# Fitting a nanobody to a PemK/MazF family toxin

How can a binder cover exposed aromatic rings while satisfying the polar groups around them? That is the problem at this site on a type II toxin-antitoxin system PemK/MazF family toxin from Erysipelotrichaceae. A helix displays phenylalanines among charged side chains, and the neighbouring strand and loops offer backbone groups and an aspartate. The rings invite nonpolar packing, but burying the polar groups is costly unless hydrogen bonds replace the water they lose.

Target sequence: MKVEKGQVVYLKTENKNGKGHIQMGRRPFLVVSNDIGNRFSEFAMVVPLTTKLKKLSQPTHVVIDYNNSMVICEQIFTIRQSDIVKIECKISEFQMKFVDECLKNALGVV

Starting nanobody: QVQLQESGGGLVQAGGSLRLSCAASGNISSIIAIGWYRQAPGKEREFVAAITNDDRTVYADSVKGRFTISRDNAKNTVYLQMNSLKPEDTAVYYCASSSDEYWGQGTQVTVSS

Predicted starting complex, target first:
């Protein structure tokens, strides 16, 4: 399954009590990599979401219309797309424009 | 239920200015951002500008420096100030919520050369 930019996803995790079952991680992530990369690579780039709305004035943080979650744009991860266990939704173009600005701020680009 | 209603469209000469208004009614507590799209005949709808409930703004590159989005919380209204208008700005302008759930009916802006 290939992801698209702007999708909210959950990643698999390993149960520490030794059951060996693949479980859904508790933290949602937002896909921020472009769709050419998402289509043709085994990888994608994601940022975490949190419902803990702290440091909202920080230019790398933005709240989106998914469970009133804050996007933490300074925490950029590369993941294997095979590690994604659920695609929850896709946020609107409006929200993705604000996330893109926060990503530019996090990376120091214009 | 939220209602969005655009106003302020019209005919203006190139180089002129126009201010669009987007009045919101109903329960808007769940709306994080309000903004503008536009659509010219035969073209796809394009993003213009948006403002969040904490006054962050974003603009399309084609309007940056000429358009300014703002809001008046007392009037529950979002404004789009359009300066230095060009014929290419001619379109129906739509106000929309960040979730794409609520849309206005559109207001026509026509910029004559």
């Amino acid at each position: 399954m290939k992801v698209e930019k702007g999708q909210v996803v959950y990643l698999k995790t390993e149960n520490k009590n030794g059951k060996g079952h693949i479980q859904m991680g508790r933290r949602p992530f937002l896909v921020v990599s472009n769709d050419i990369g998402n289509r043709f690579s085994e990888f994608a780039m994601v940022v975490p979401l949190t419902t803990k709305l702290k440091k909202l004035s920080q230019p790398t943080h933005v709240v989106i219309d998914y469970n009133n979650s804050m996007v933490i744009c300074e925490q950029i991860f590369t993941i294997r797309q095979s590690d994604i266990v659920k695609i929850e939704c896709k946020i609107s173009e409006f929200q993705m424009k604000f996330v893109d600005e926060c990503l530019k701020n996090a990376l120091g680009v214009v | 239920q939220v209602q969005l209603q655009e106003s302020g469209g019209g005919l203006v000469q190139a180089g002129g200015s126009l201010r669009l208004s987007c009045a919101a009614s109903g329960n808007i507590s769940s709306i994080i951002a309000i903004g503008w799209y536009r659509q010219a005949p035969g073209k796809e709808r394009e993003f213009v500008a948006a403002i969040t409930n904490d006054d962050r703004t974003v603009y399309a590159d084609s309007v940056k420096g000429r358009f300014t989005i703002s809001r008046d919380n007392a009037k529950n209204t979002v404004y789009l100030q359009m300066n230095s208008l060009k014929p290419e700005d001619t379109a129906v302008y739509y106000c929309a919520s960040s979730s794409d759930e609520y849309w206005g009916q559109g207001t026509q802006v026509t910029v004559s050369s």

Residues are numbered sequentially along each chain, not by an antibody scheme. All structures and changes in binding described here come from computer prediction, with no laboratory measurement.

At the start, binder Ala33, Tyr37, Phe47, Ala50, Thr52, Val58 and Ala96 gather around the target helix bearing Phe94 and Phe98, while binder Arg56, Ser98 and Ser99 supply hydrogen bonds. Every mutation is in the binder, and each mutant is built on and compared with the baseline, the best design so far.

## Mutant 1: positions 32 and 56

This mutant has alanine in place of Ile32 and methionine in place of Arg56. The isoleucine rests against target Val63, Ile64 and Asp65, and the arginine hydrogen-bonds to the backbone of target Leu56, Gln58 and His61.

Predicted affinity decreases, so the starting design remains the baseline. No reliable bound structure emerges, and the effects of the two mutations cannot be separated.

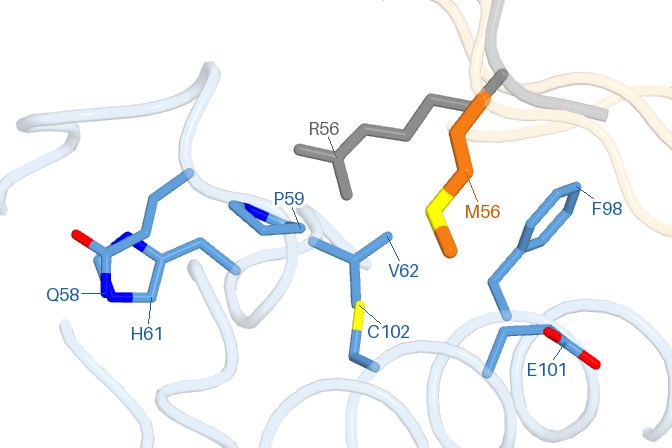
Methionine (orange) in place of binder Arg56 (gray), with target residues including Gln58, His61 and Phe98 in blue. Each close-up shows one of several predicted models, with close polar atoms joined by dashes; the text follows the consensus of the predictions, so the two can differ.

## Mutant 2: position 58

Leucine is tried in place of Val58, which lies against target Lys97, Phe98 and Glu101.

The result is a decrease in predicted affinity, and valine stays. The new contacts are uncertain. Leucine is also nonpolar but reaches farther, so it may fit poorly among its present neighbours.

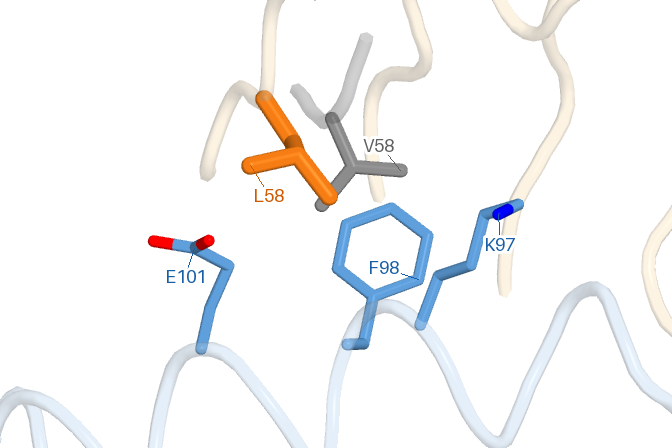
Leucine in place of binder Val58, beside target Lys97, Phe98 and Glu101.

## Mutant 3: positions 56 and 58

Methionine in place of Arg56 accompanies leucine in place of Val58. The original residues bond to the target backbone and touch the target helix, respectively.

Predicted affinity decreases, and neither is kept. The complex is too uncertain to interpret, but methionine evidently does not rescue the leucine.

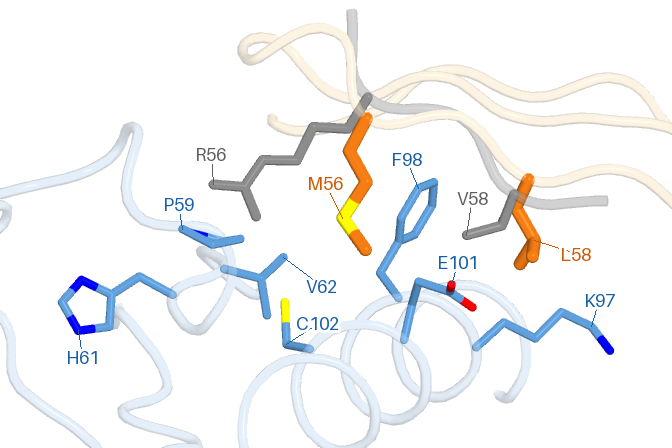
Methionine in place of binder Arg56 and leucine in place of Val58, near target His61, Lys97, Phe98 and Glu101.

## Mutant 4: position 35

Here valine stands in place of Gly35, a CDR1 residue that only grazes target Phe94.

Predicted affinity decreases sharply, leaving the baseline unchanged. With no dependable binding geometry, the cause is conjecture: a side chain here may obstruct the approach of target Phe94 or disturb the nanobody's own packing.

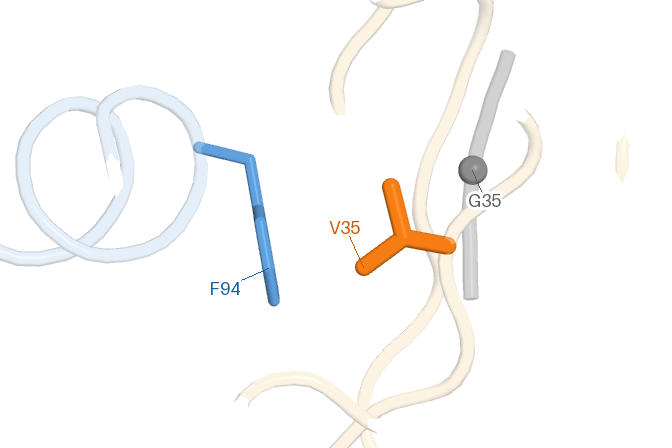
Valine in place of binder Gly35, next to target Phe94.

## Mutant 5: positions 35 and 58

The mutations are tyrosine in place of Gly35, at the edge of target Phe94, and methionine in place of Val58, which meets target Lys97, Phe98 and Glu101.

The pair decreases predicted affinity and is dropped. Its contacts cannot be assigned with confidence. The loss is smaller than with valine at 35, so bulk at that position does not by itself set the penalty.

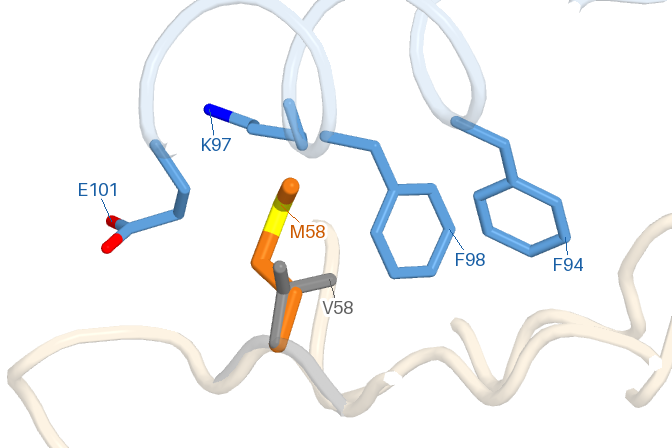
Methionine in place of binder Val58, overlaid on the baseline pose near target Phe94, Lys97, Phe98 and Glu101.

## Mutant 6: position 56

Methionine in place of Arg56 is now the only mutation. The arginine donates hydrogen bonds to the backbone of target Leu56, Gln58 and His61.

Predicted affinity is essentially unchanged, and the baseline keeps arginine. Methionine settles against target Phe98 and Cys102, suggesting that in this background nonpolar packing roughly repays the lost hydrogen bonds.

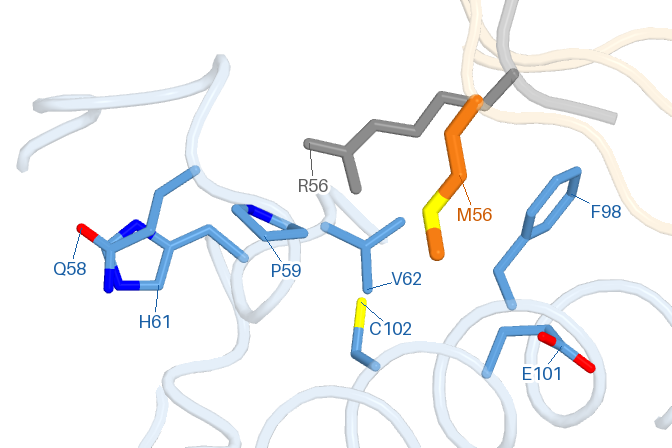
Methionine in place of binder Arg56, among target Gln58, His61, Phe98 and Cys102.

## Mutant 7: positions 30 and 100

This mutant carries glycine in place of Ser30 and leucine in place of Asp100. The serine has only glancing contact with target Asp65, as does the aspartate with target Ser92 and Glu93.

Predicted affinity increases, and both mutations enter the baseline. Gly30 stays peripheral, while Leu100 packs against target Ser92, Glu93 and Phe94; binder Ser98 loses its contact with target Gln95. Leucine plausibly helps by covering the ring and removing a negative charge near a glutamate, although this pair does not isolate its contribution.

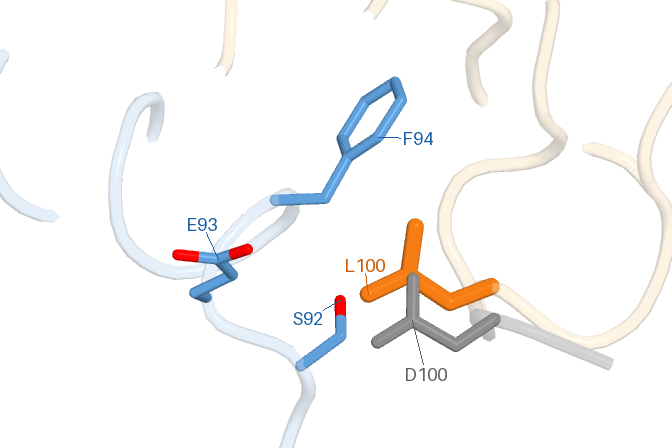
Leucine in place of binder Asp100, beside target Ser92, Glu93 and Phe94.

## Mutant 8: positions 35 and 56

Aspartate in place of Gly35 is combined with serine in place of Arg56. The glycine brushes target Phe94, and the arginine reaches the target backbone.

A large decrease in predicted affinity follows, and both are discarded. No trustworthy complex is available. Aspartate may bury a charge near the ring, and serine is probably too short to replace arginine's bonds.

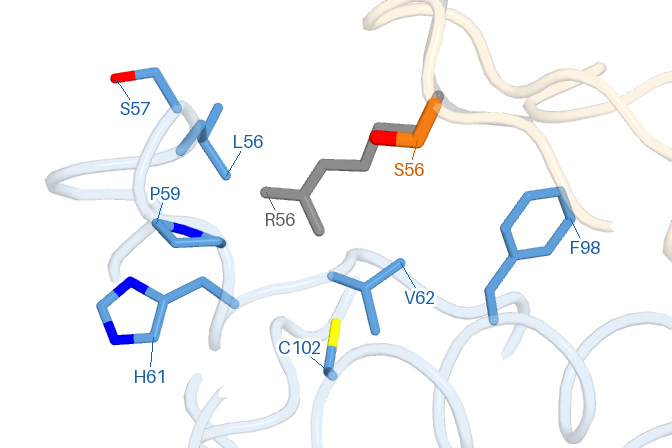
Serine in place of binder Arg56, overlaid on the baseline pose near target Leu56, His61 and Phe98.

## Mutant 9: positions 58 and 100

Next come glycine in place of Val58 and isoleucine in place of Leu100. The valine contacts target Lys97, Phe98 and Glu101, and the leucine target Ser92, Glu93 and Phe94.

Predicted affinity decreases steeply, so the baseline stands. The binder's placement is unresolved. Glycine removes a packing side chain and isoleucine branches closer to the backbone, so either could spoil the fit to the helix.

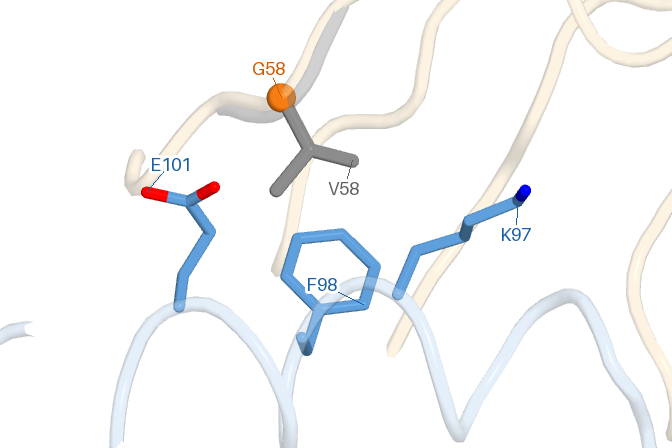
Glycine in place of binder Val58, superimposed on the baseline pose with target Lys97, Phe98 and Glu101.

## Mutant 10: positions 57 and 98

This mutant has glutamate in place of Thr57 and phenylalanine in place of Ser98. The threonine skims target Phe98. The serine hydrogen-bonds to target Asp65, bonds through its backbone to target Ser92, and touches target Phe94.

Predicted affinity decreases greatly, and neither mutation is retained. There are no reliable new contacts to inspect. Phenylalanine lacks serine's hydroxyl and needs much more room, but the added charge at 57 may also matter.

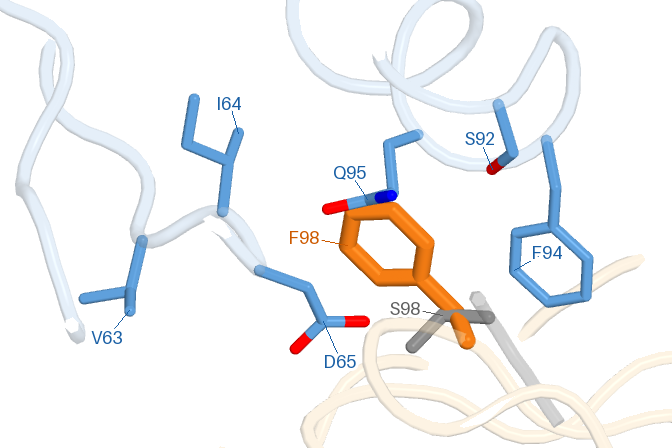
Phenylalanine in place of binder Ser98, overlaid on the baseline pose near target Asp65, Ser92 and Phe94.

## Mutant 11: position 32

Alanine is tested alone in place of Ile32, which in this baseline leans on target Ile64 and Asp65.

Predicted affinity increases, and Ala32 joins Gly30 and Leu100 in the baseline. Alanine still touches target Ile64, its backbone now hydrogen-bonds to target Asp65, and binder Ser98 regains contact with target Gln95. The smaller side chain probably lets CDR1 settle into bonding position. Mutant 1, with a second mutation and a different baseline, shows no such benefit.

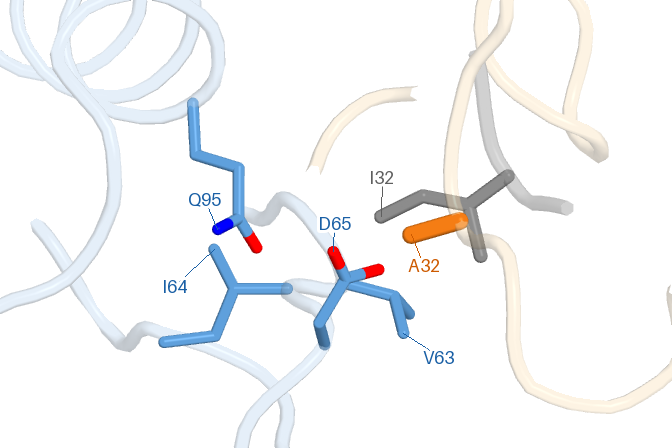
Alanine in place of binder Ile32, beside target Val63, Ile64, Asp65 and Gln95.

## Mutant 12: position 52

Serine goes in place of Thr52, a CDR2 residue resting on target Phe98.

Predicted affinity holds about steady, and the baseline is retained. Serine touches the same ring, so threonine's methyl group appears dispensable.

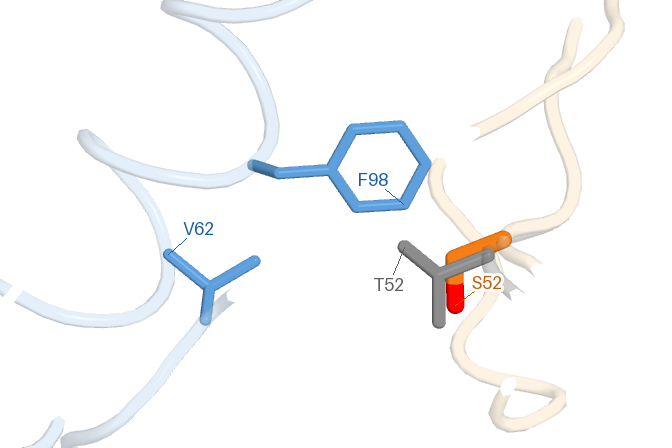
Serine in place of binder Thr52, near target Val62 and Phe98.

## Mutant 13: positions 34 and 56

Leucine in place of Ile34 is paired with methionine in place of Arg56. The isoleucine scarcely reaches target Phe94. The arginine now bonds to the backbone of target Leu56, Ser57, Gln58, Pro59 and His61, and lies against target Pro59 and Phe98.

Predicted affinity decreases sharply, and the pair is set aside without a credible bound structure. Arginine's expanded network may be harder to replace than in mutant 6, or Leu34 may disturb the binder's core.

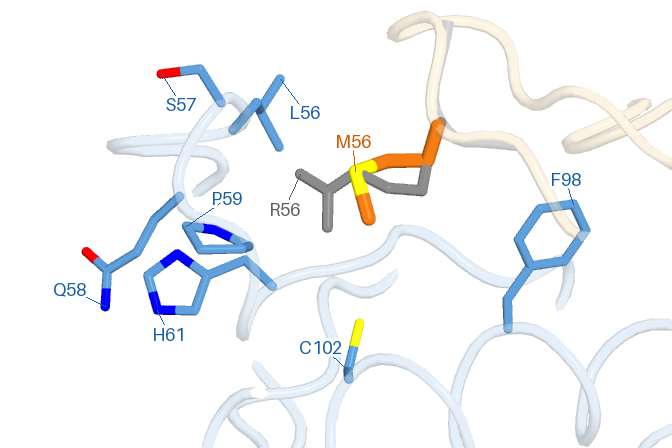
Methionine in place of binder Arg56, superimposed on the baseline pose with target Leu56 through Pro59, His61 and Phe98.

## Mutant 14: positions 32 and 100

Isoleucine in place of Ala32 and aspartate in place of Leu100 restore two starting residues. The alanine engages target Ile64 and Asp65, and the leucine target Ser92, Glu93 and Phe94.

The decrease in predicted affinity is large, so Ala32 and Leu100 remain. Ile32 touches target Val63, Ile64 and Asp65 without the backbone hydrogen bond, and Asp100 merely grazes target Ser92. Binder Ala33 loses contact with target Phe98, and binder Tyr37 loses a hydrogen bond to target Glu93. A new backbone bond from binder Ser98 to target Gln95 apparently cannot compensate.

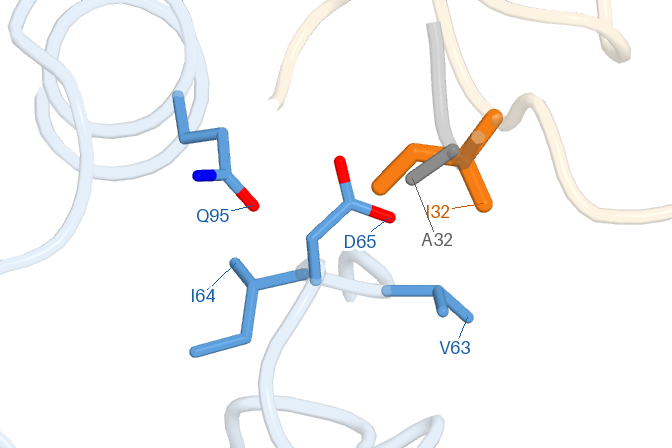
Isoleucine in place of binder Ala32, beside target Val63, Ile64, Asp65 and Gln95.

## Mutant 15: positions 99 and 100

The mutations are threonine in place of Ser99, whose backbone bonds to target Asp65, and isoleucine in place of Leu100, which covers target Ser92, Glu93 and Phe94.

Predicted affinity decreases greatly, and the baseline stays. The binding mode is uncertain, but adjacent β-branched residues could reshape CDR3. Ile100 also appears in mutant 9, which makes it suspect without proving it responsible.

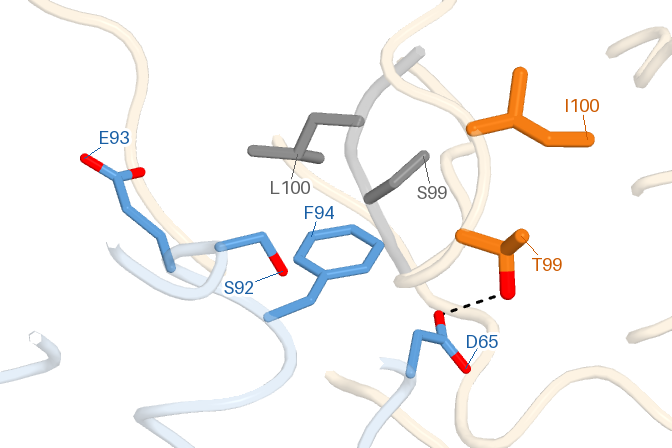
Threonine in place of binder Ser99 and isoleucine in place of Leu100, near target Asp65, Ser92, Glu93 and Phe94.

## Mutant 16: position 32

Glycine is put in place of Ala32, which touches target Ile64 and bonds through its backbone to target Asp65.

Predicted affinity decreases steeply, and alanine is kept. No convincing complex results. Glycine probably sacrifices packing and loosens the loop; since alanine also outperforms isoleucine, a methyl group seems about the size this position suits.

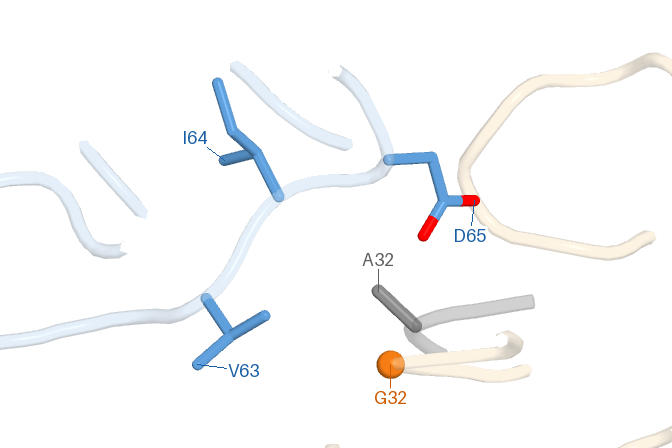
Glycine in place of binder Ala32, next to target Val63, Ile64 and Asp65.

## Mutant 17: position 100

This mutant has asparagine in place of Leu100, the side chain lying across target Ser92, Glu93 and Phe94.

A large decrease in predicted affinity leaves leucine in the baseline. Asparagine only brushes target Ser92, and hydrogen bonds disappear from binder Tyr37 to target Glu93 and from binder Arg56 to the backbone of target Ser57. Because asparagine is similar in shape and also uncharged, the comparison suggests that leucine's nonpolar surface matters in itself.

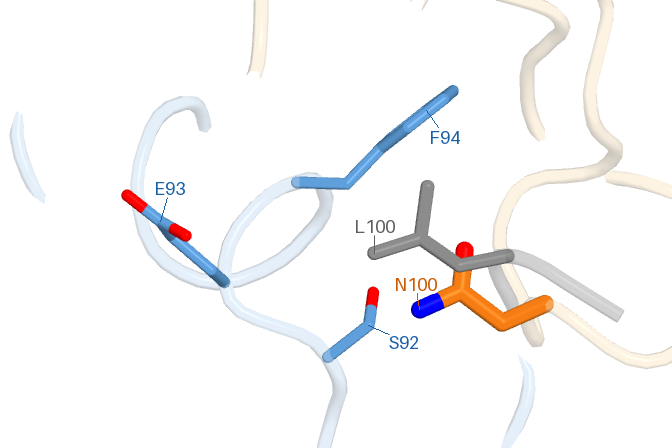
Asparagine in place of binder Leu100, beside target Ser92, Glu93 and Phe94.

## Mutant 18: positions 52 and 58

Alanine in place of Thr52 comes with leucine in place of Val58. Both original residues touch target Phe98, and the valine also meets target Lys97 and Glu101.

Predicted affinity increases, and both mutations are carried forward. The new residues keep the same partners, while binder Arg56 gives up its bond to target Ser57 and its packing with target Pro59 and Phe98. These contacts do not explain the gain. A smaller residue at 52 may make room for the leucine that is unfavorable in mutant 2, though the baseline has also changed elsewhere.

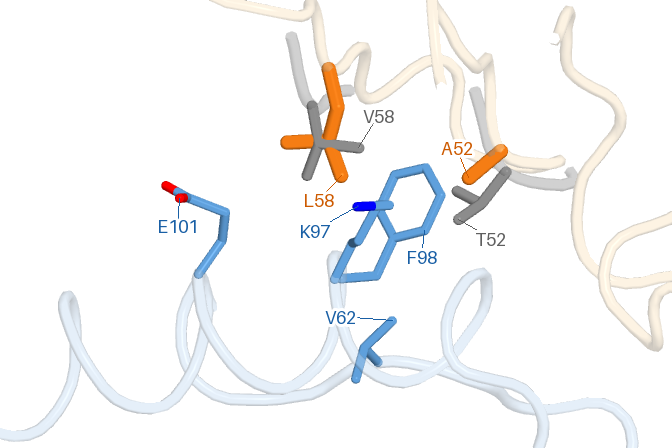
Alanine in place of binder Thr52 and leucine in place of Val58, near target Val62, Lys97, Phe98 and Glu101.

## Mutant 19: positions 55 and 56

Glycine in place of Asp55 accompanies methionine in place of Arg56. The aspartate has no persistent target partner, whereas the arginine bonds to the backbone of target Leu56, Gln58 and His61.

Predicted affinity decreases sharply, and neither is adopted. Gly55 likewise finds no partner, and Met56 trades the hydrogen bonds for packing against target Phe98, Glu101 and Cys102. That trade may be poorer here than in mutant 6, or glycine may make CDR2 too flexible.

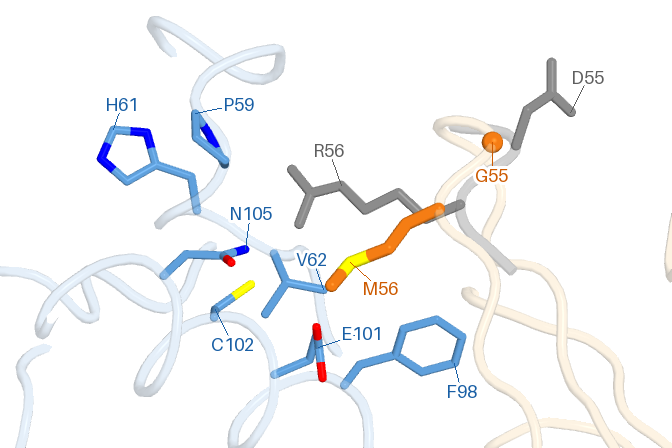
Glycine in place of binder Asp55 and methionine in place of Arg56, near target His61, Phe98, Glu101 and Cys102.

## The resulting design

The best design is mutant 18, which differs from the start by Gly30, Ala32, Ala52, Leu58 and Leu100. Its predicted affinity is far higher than the starting nanobody's, and its interface is modelled with confidence.

Final sequence: QVQLQESGGGLVQAGGSLRLSCAASGNISGIAAIGWYRQAPGKEREFVAAIANDDRTLYADSVKGRFTISRDNAKNTVYLQMNSLKPEDTAVYYCASSSLEYWGQGTQVTVSS

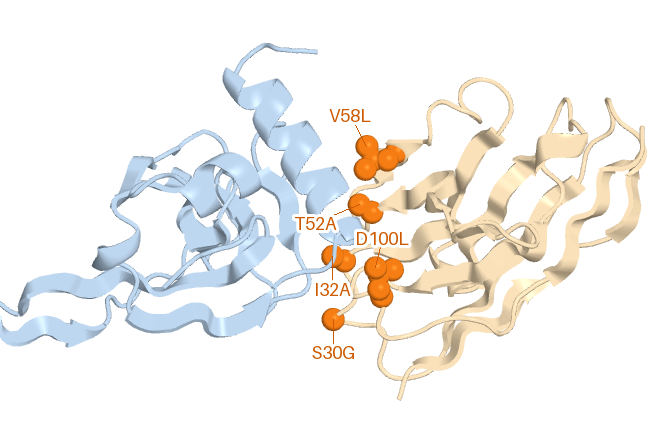
The whole final complex, with the target pale blue, the binder pale orange and side chains that differ from the start as orange spheres.

## What this target wants from a binder

The predictions favor closely fitted, mostly nonpolar cover for the target helix. Binder Ala33, Tyr37, Ala50, Ser98 and Leu100 surround target Phe94, while binder Ala33, Ala50, Ala52 and Leu58 meet target Phe98, and binder Phe47 rests on target Lys97. Leucine is the preferred residue among those tried at binder position 100. At binder position 58, it is favored only in the design that also has Ala52, so the two are best carried together.

Around this patch, the predictions favor hydrogen bonds. Binder Ser98 and the backbones of binder Ala32 and Ser99 engage target Asp65, with alanine preferred to both isoleucine and glycine at 32. Binder Tyr37 bonds to target Glu93, and the long side chain of binder Arg56 reaches the backbone of target Leu56, Gln58 and His61. Methionine matches that arginine only as a lone mutation of the starting design.

The clearest things to avoid in the binder are valine at 35, glycine at 32 and asparagine at 100. Other side chains at 35, aspartate or isoleucine at 100, glycine at 58 and phenylalanine at 98 also accompany decreases in predicted affinity, but that evidence comes from paired mutations and is less certain.